Researcher: What surface does this nanobody cover?

Modeller: It covers a largely hydrophobic strand and the neighbouring helices of an alpha/beta fold hydrolase from Pseudomonadota, mostly with its CDR3 loop. All structures and binding outcomes here are computed predictions, not measurements.

Researcher: I number each chain sequentially, without an antibody scheme.

The target is: MSTFLYGAHVHANDIRQHYLRYGGHGPALILVPGITSPAITWGFVAERLGEKYDVYVLDVRGRGLSSSGPELAYDAETCAQDVNAFAAALNLGSYALLGHSMGARFALSAAALRP

The starting binder is: QVQLQESGGGLVQAGGSLRLSCAASGNIFNVNAMGWYRQAPGKERELVASINSGGYTNYADSVKGRFTISRDNAKNTVYLQMNSLKPEDTAVYYCAAFEVEPGLELFNLDLPPDYWGQGTQVTVSS

In silico complex, binder last:
Amino acid sequence: MSTFLYGAHVHANDIRQHYLRYGGHGPALILVPGITSPAITWGFVAERLGEKYDVYVLDVRGRGLSSSGPELAYDAETCAQDVNAFAAALNLGSYALLGHSMGARFALSAAALRP
Amino acid sequence: QVQLQESGGGLVQAGGSLRLSCAASGNIFNVNAMGWYRQAPGKERELVASINSGGYTNYADSVKGRFTISRDNAKNTVYLQMNSLKPEDTAVYYCAAFEVEPGLELFNLDLPPDYWGQGTQVTVSS
């Protein structure tokens, strides 16, 4: 049984951020992929997580269907701010962060910057 | 199933030290992060310290600088070194574990743990 719900955009941290949503119930979880892996490539993992969690798989700026271009900043702090702004724009009050590769560095910085 | 076995609790005078251990056994392939929680009488269980698969540690503000979490990967064991103990640290301490896919790192442990140990009592006297 698929747990995939939909893909959508949200405006946060001055860009349009794309995400895929799985599960829709239980604790919220934001998955931050590495810079070579757009959100769509995480379907196998996200389907399984969606059995227990409300899963949001992010396209990091410059990847997948999120905003891109040479005029944007791509430093680690800006990417971490994207994660926190994403959660705020969706009114996620309580959530965990799960990261892979460079996405784990963004998740770490996002957790550290969260008030 | 994953089993968590705590040890090292006991009675100690204020200013003293204890070291708690938690050994994980069973089907531990997907255990990614482990941590310590505590529950004082009449209070809610609270996170004390955690360590994820990448070695990232997190501490409650009330224990920063006094407690240190570490892991021994060969023994599948996490430790909590508790120094400068205060009467306010008196509680039952529980080991906890979180399952996620290997290769991912978990941060912001606002999730309920997947497994709990039975708890070990720590009592700090004046």

Each mutant is built on the best binder so far, the reference, and compared with it. Does N108Q leave binding better or worse?

Modeller: Worse, by prediction. Like asparagine, glutamine rests against target Ala96 and Leu97, and it adds hydrogen bonds to Arg114 and the backbones of Tyr95 and Leu97. Those gains leave the loss unexplained.

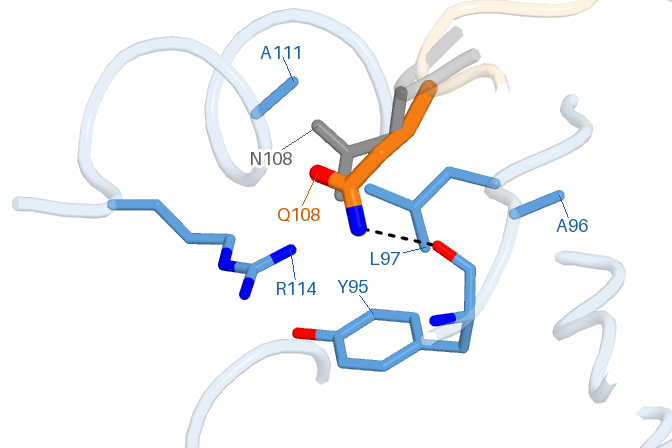
N108Q near target Tyr95, Leu97 and Arg114, with the old side chain gray, the new one orange and target residues blue. These views use one predicted model apiece and draw its polar contacts as dashes; only those that persist from model to model count as bonds in the text.

Researcher: Is the E101P mutant a stronger or weaker binder?

Modeller: It is predicted to be stronger, and becomes the reference. Glutamate touches target Val45 and forms a salt bridge with Arg48, whereas proline meets Leu49. This helix may prefer a less polar partner.

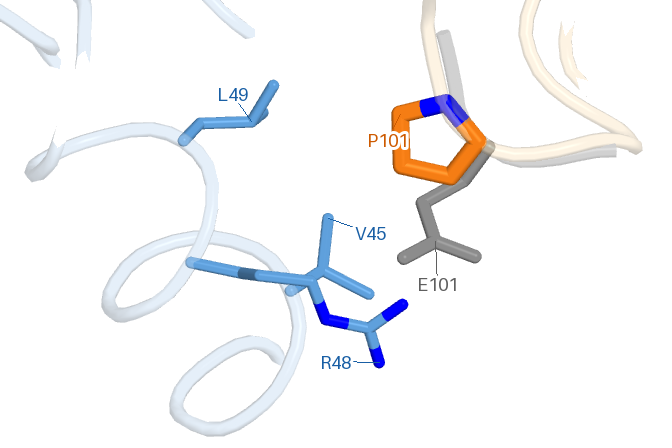
E101P beside target Val45, Arg48 and Leu49.

Researcher: Does the binder attach better after L111T?

Modeller: No, it is expected to attach less well. Leucine lies against target Pro27, Tyr53 and Ala96. The shorter, more polar threonine loses Tyr53, and binder Leu104 and Glu105 also lose packing, which probably outweighs gains elsewhere.

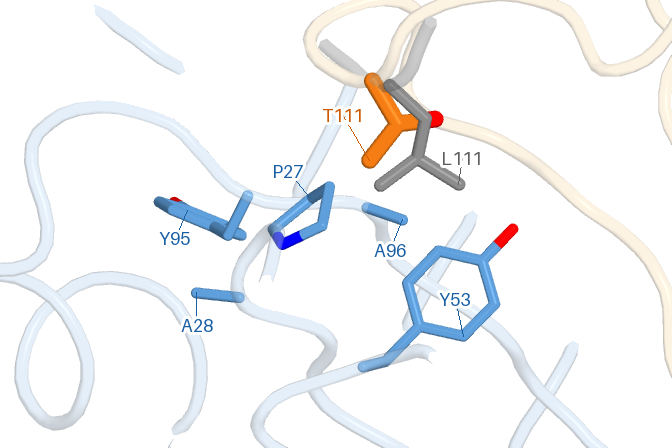
L111T among target Pro27, Tyr53 and Ala96.

Researcher: Any binding benefit from F107V?

Modeller: None, it is a predicted liability. Valine keeps the backbone hydrogen bond to target Leu97 and contact with Ala107 and Leu108, but trades packing on Ala104 for Leu97. It may fill the space between strand and helix less well than the ring.

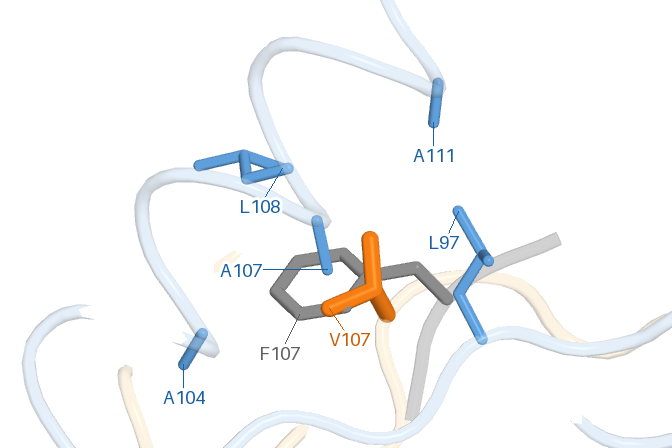
F107V facing target Leu97, Ala104, Ala107 and Leu108.

Researcher: What is the net effect of D110Y?

Modeller: A computed gain in binding, so this replacement is kept. Both residues touch target Ser94 and Tyr95, but tyrosine gives up the salt bridge to Arg114. Its broader surface may cover that loop well enough to compensate.

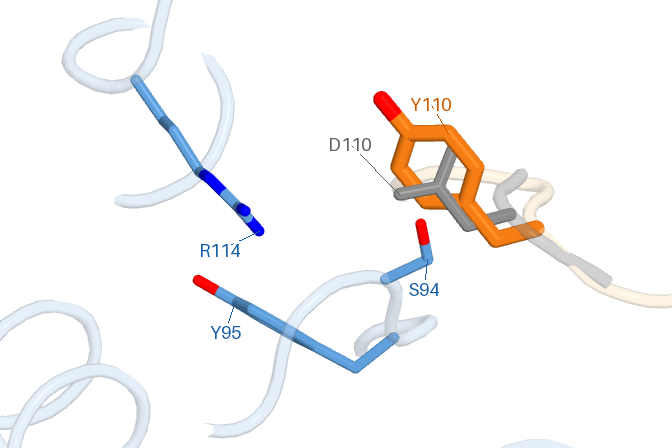
D110Y beside target Ser94, Tyr95 and Arg114.

Researcher: Can I order L104F without losing binding?

Modeller: Yes, predicted binding holds steady, though the reference keeps leucine. Phenylalanine retains target Trp42, Leu98 and His100 and also reaches Leu31 and Val45. The site seems to accept extra bulk without rewarding it.

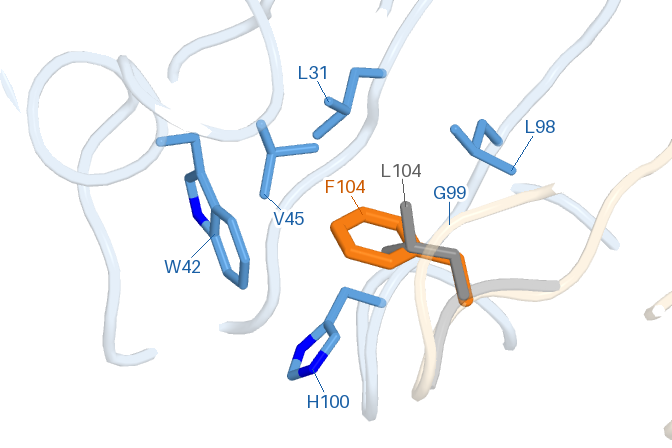
L104F among target Leu31, Trp42, Val45, Leu98 and His100.

Researcher: With binder Tyr110 now in place, is F107V better or worse?

Modeller: Worse again in the prediction. Valine preserves the backbone bond and the contacts with target Ala107 and Leu108, and adds packing against Leu97. No partner disappears, so the smaller volume is only a plausible cause.

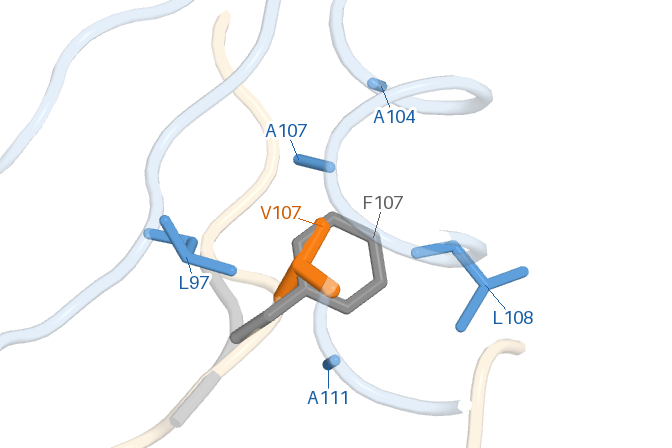
F107V near target Leu97, Ala107 and Leu108.

Researcher: Is E105V stronger or weaker than the reference?

Modeller: Neither, it is modelled about on par, so glutamate stays. Both residues bond backbone to backbone with target Gly99 and touch Ala104, suggesting that the charge is dispensable.

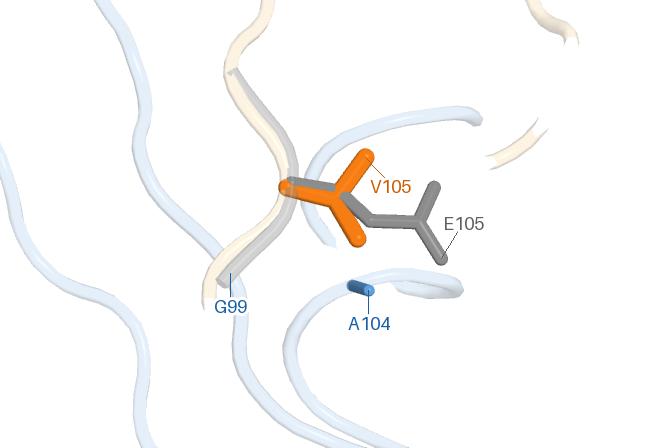
E105V beside target Gly99 and Ala104.

Researcher: Does Y56N, in CDR2, make the binder attach better?

Modeller: No, predicted attachment is about as before, and tyrosine stays. Its ring leans on target Leu108, which asparagine only grazes, so that contact seems to contribute little.

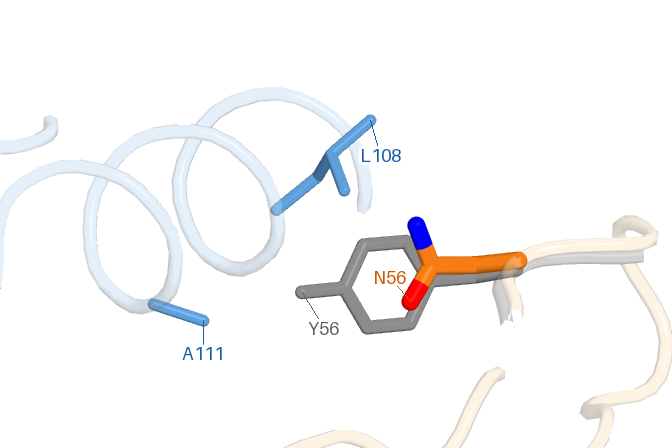
Y56N near target Leu108 and Ala111.

Researcher: Any benefit from Y110F?

Modeller: None, it is a large predicted liability. Tyrosine sits against target Ser94 and Tyr95, while the mutant cannot be placed reliably on the target. Only a hydroxyl is removed, and the contacts do not show why it matters.

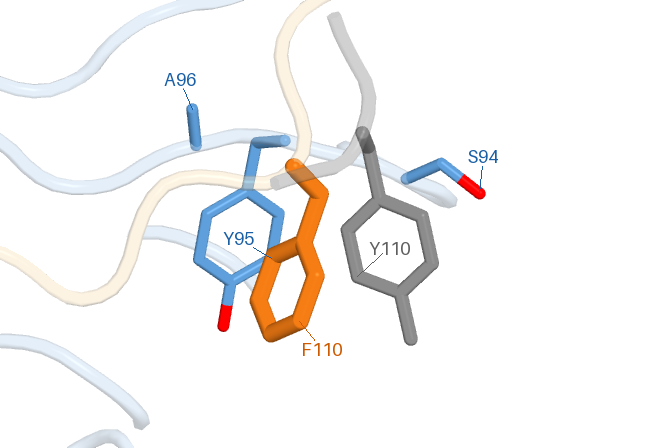
Y110F overlaid on the earlier pose, near target Ser94, Tyr95 and Ala96.

Researcher: What does L104I do to binding overall?

Modeller: It brings a large computed loss. Isoleucine keeps target Trp42 and Leu98 and gains Leu31, but loses His100, which both leucine and phenylalanine reach. Branching next to the backbone may fit poorly here.

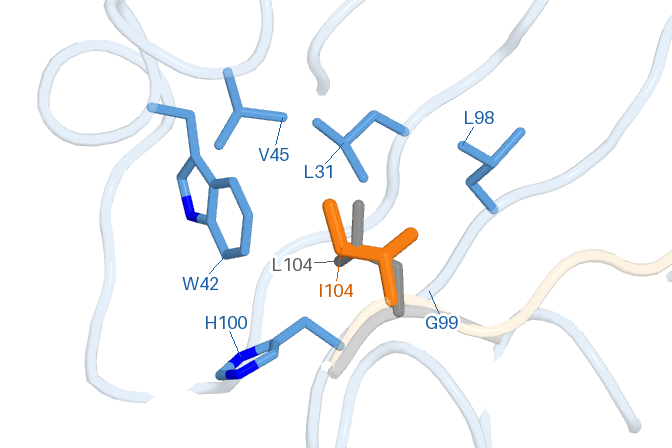
L104I among target Leu31, Trp42, Leu98 and His100.

Researcher: Can I order N108I without risking binding?

Modeller: Yes, binding is expected to hold, and the reference is unchanged. Asparagine now touches target Ala96, Leu97 and Ala111. Isoleucine adds Tyr95, Arg114 and a backbone bond to Leu97, but as with glutamine, more contacts bring no improvement.

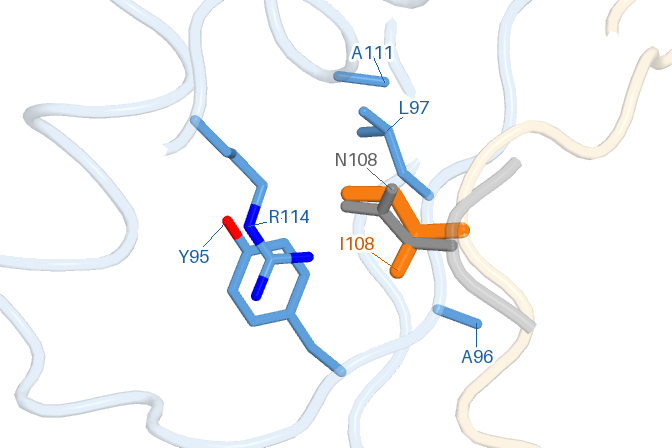
N108I beside target Tyr95, Ala96, Leu97, Ala111 and Arg114.

Researcher: Tell me whether G103Y leaves binding better or worse.

Modeller: Far worse, as modelled. Glycine only brushes target Gly99 and His100. Tyrosine presses against Trp42, Val45 and His100, while binder Asn108 loses target Ala96. The loop may need glycine's small size or backbone freedom.

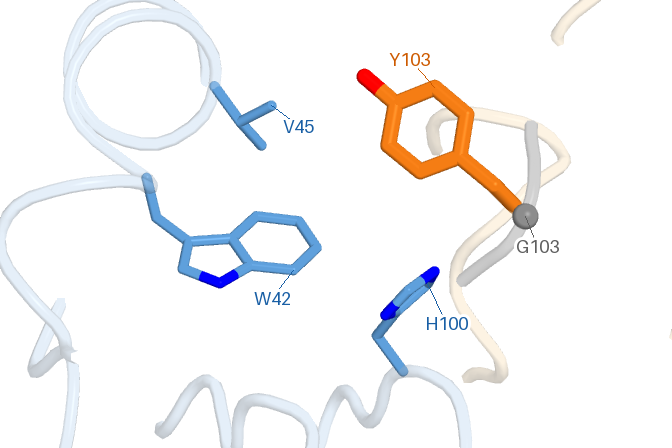
G103Y near target Trp42, Val45 and His100.

Researcher: Does E105N make a stronger or weaker binder?

Modeller: A weaker one, by prediction. The backbone bond to target Gly99 and the contact with Ala104 both persist, so they offer no explanation. Lost charge alone is an unlikely cause, since valine is tolerated.

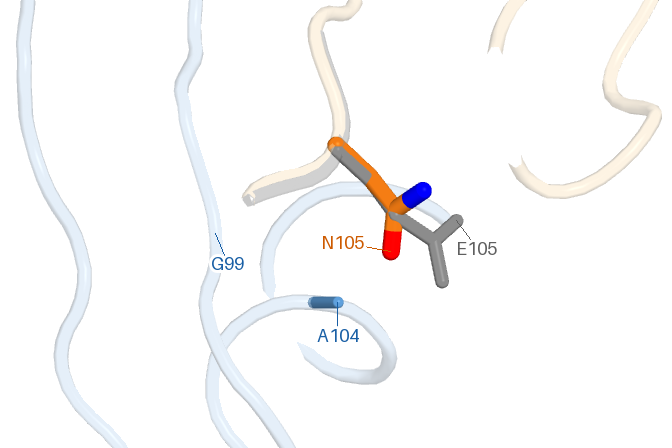
E105N beside target Gly99 and Ala104.

Researcher: Does attachment improve with N108L?

Modeller: No, predicted attachment falls sharply. Asparagine lies against target Ala96, Leu97 and Ala111, but the mutant has no trustworthy pose to compare. Isoleucine's tolerance suggests a problem of shape rather than hydrophobicity.

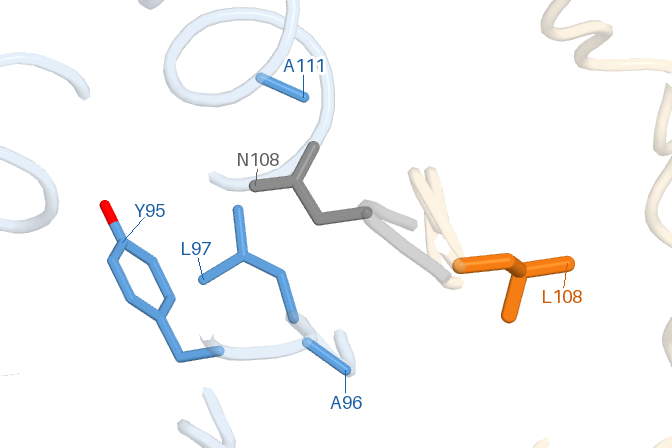
N108L overlaid on the earlier pose, near target Ala96, Leu97 and Ala111.

Researcher: Any gain from F107G?

Modeller: None, the predicted cost is severe, and the mutant's position on the target is uncertain. Glycine removes the ring that meets target Ala107 and Leu108, and may also loosen the backbone that pairs with Leu97.

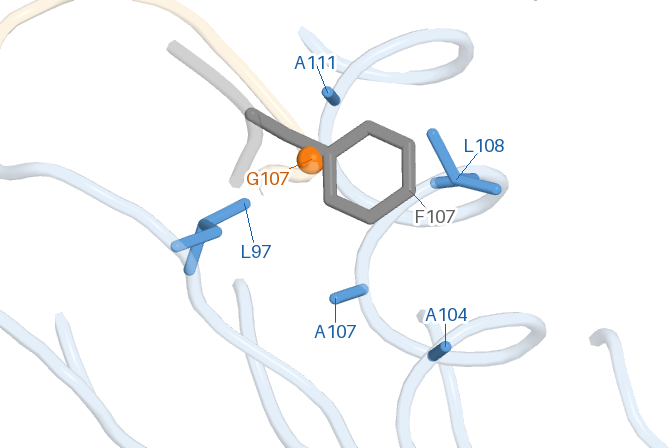
F107G overlaid on the earlier pose, near target Leu97, Ala107 and Leu108.

Researcher: What is the net effect of P101Y?

Modeller: A predicted gain, making this the reference. Proline by now scarcely reaches target Val45 and Leu49, whereas tyrosine packs against both. Binder Val100 also gains target Tyr53, and binder Phe107 gains target Leu97 and Ala111 as packing partners. Fuller coverage of the helix's hydrophobic face probably helps.

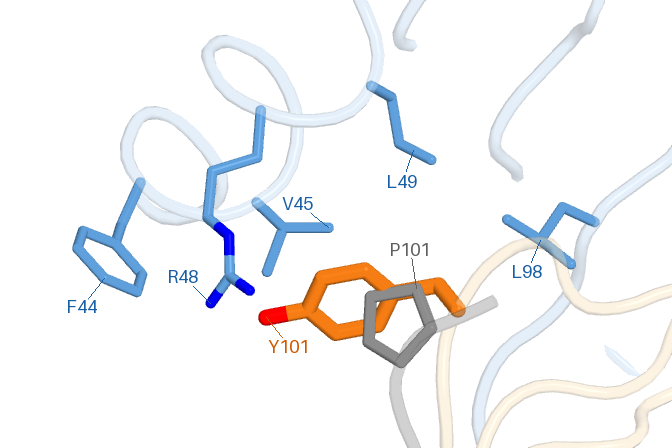
P101Y beside target Val45, Arg48 and Leu49.

Researcher: Which design is best overall?

Modeller: The one carrying E101Y, reached through proline, and D110Y. It is predicted to bind far better than the start, with a confidently modelled interface.

Its sequence is: QVQLQESGGGLVQAGGSLRLSCAASGNIFNVNAMGWYRQAPGKERELVASINSGGYTNYADSVKGRFTISRDNAKNTVYLQMNSLKPEDTAVYYCAAFEVYPGLELFNLYLPPDYWGQGTQVTVSS

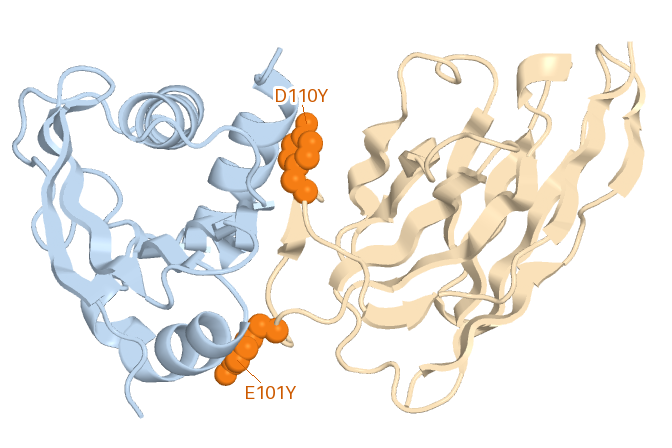
The final complex, with the target pale blue, the binder pale orange and binder Tyr101 and Tyr110 as orange spheres.

Researcher: What does this target want from a binder?

Modeller: The predictions favor a CDR3 that pairs with the target's strand, through backbone bonds from binder positions 105 and 107 to target Gly99 and Leu97, with hydrophobic packing around it. They favor aromatic rings at binder Tyr101, against target Val45 and Leu49; binder Phe107, between strand and helix; and binder Tyr110, on target Ser94 and Tyr95. Both tyrosines do better than the acidic residues that form salt bridges from those positions.

Elsewhere in the binder, they favor leucine or phenylalanine at 104, leucine at 111 and glycine at 103. Position 105 accepts glutamate or valine, 108 asparagine or isoleucine, and 56 tyrosine or asparagine. The salt bridge from binder Asp114 to target Lys52 persists, but its value is untested.

The predictions argue against shrinking binder Phe107 or removing the hydroxyl of binder Tyr110, and against tyrosine at 103, isoleucine at 104, asparagine at 105, glutamine or leucine at 108 and threonine at 111. Similar side chains can fare very differently here, and extra contacts alone do not signal better predicted binding.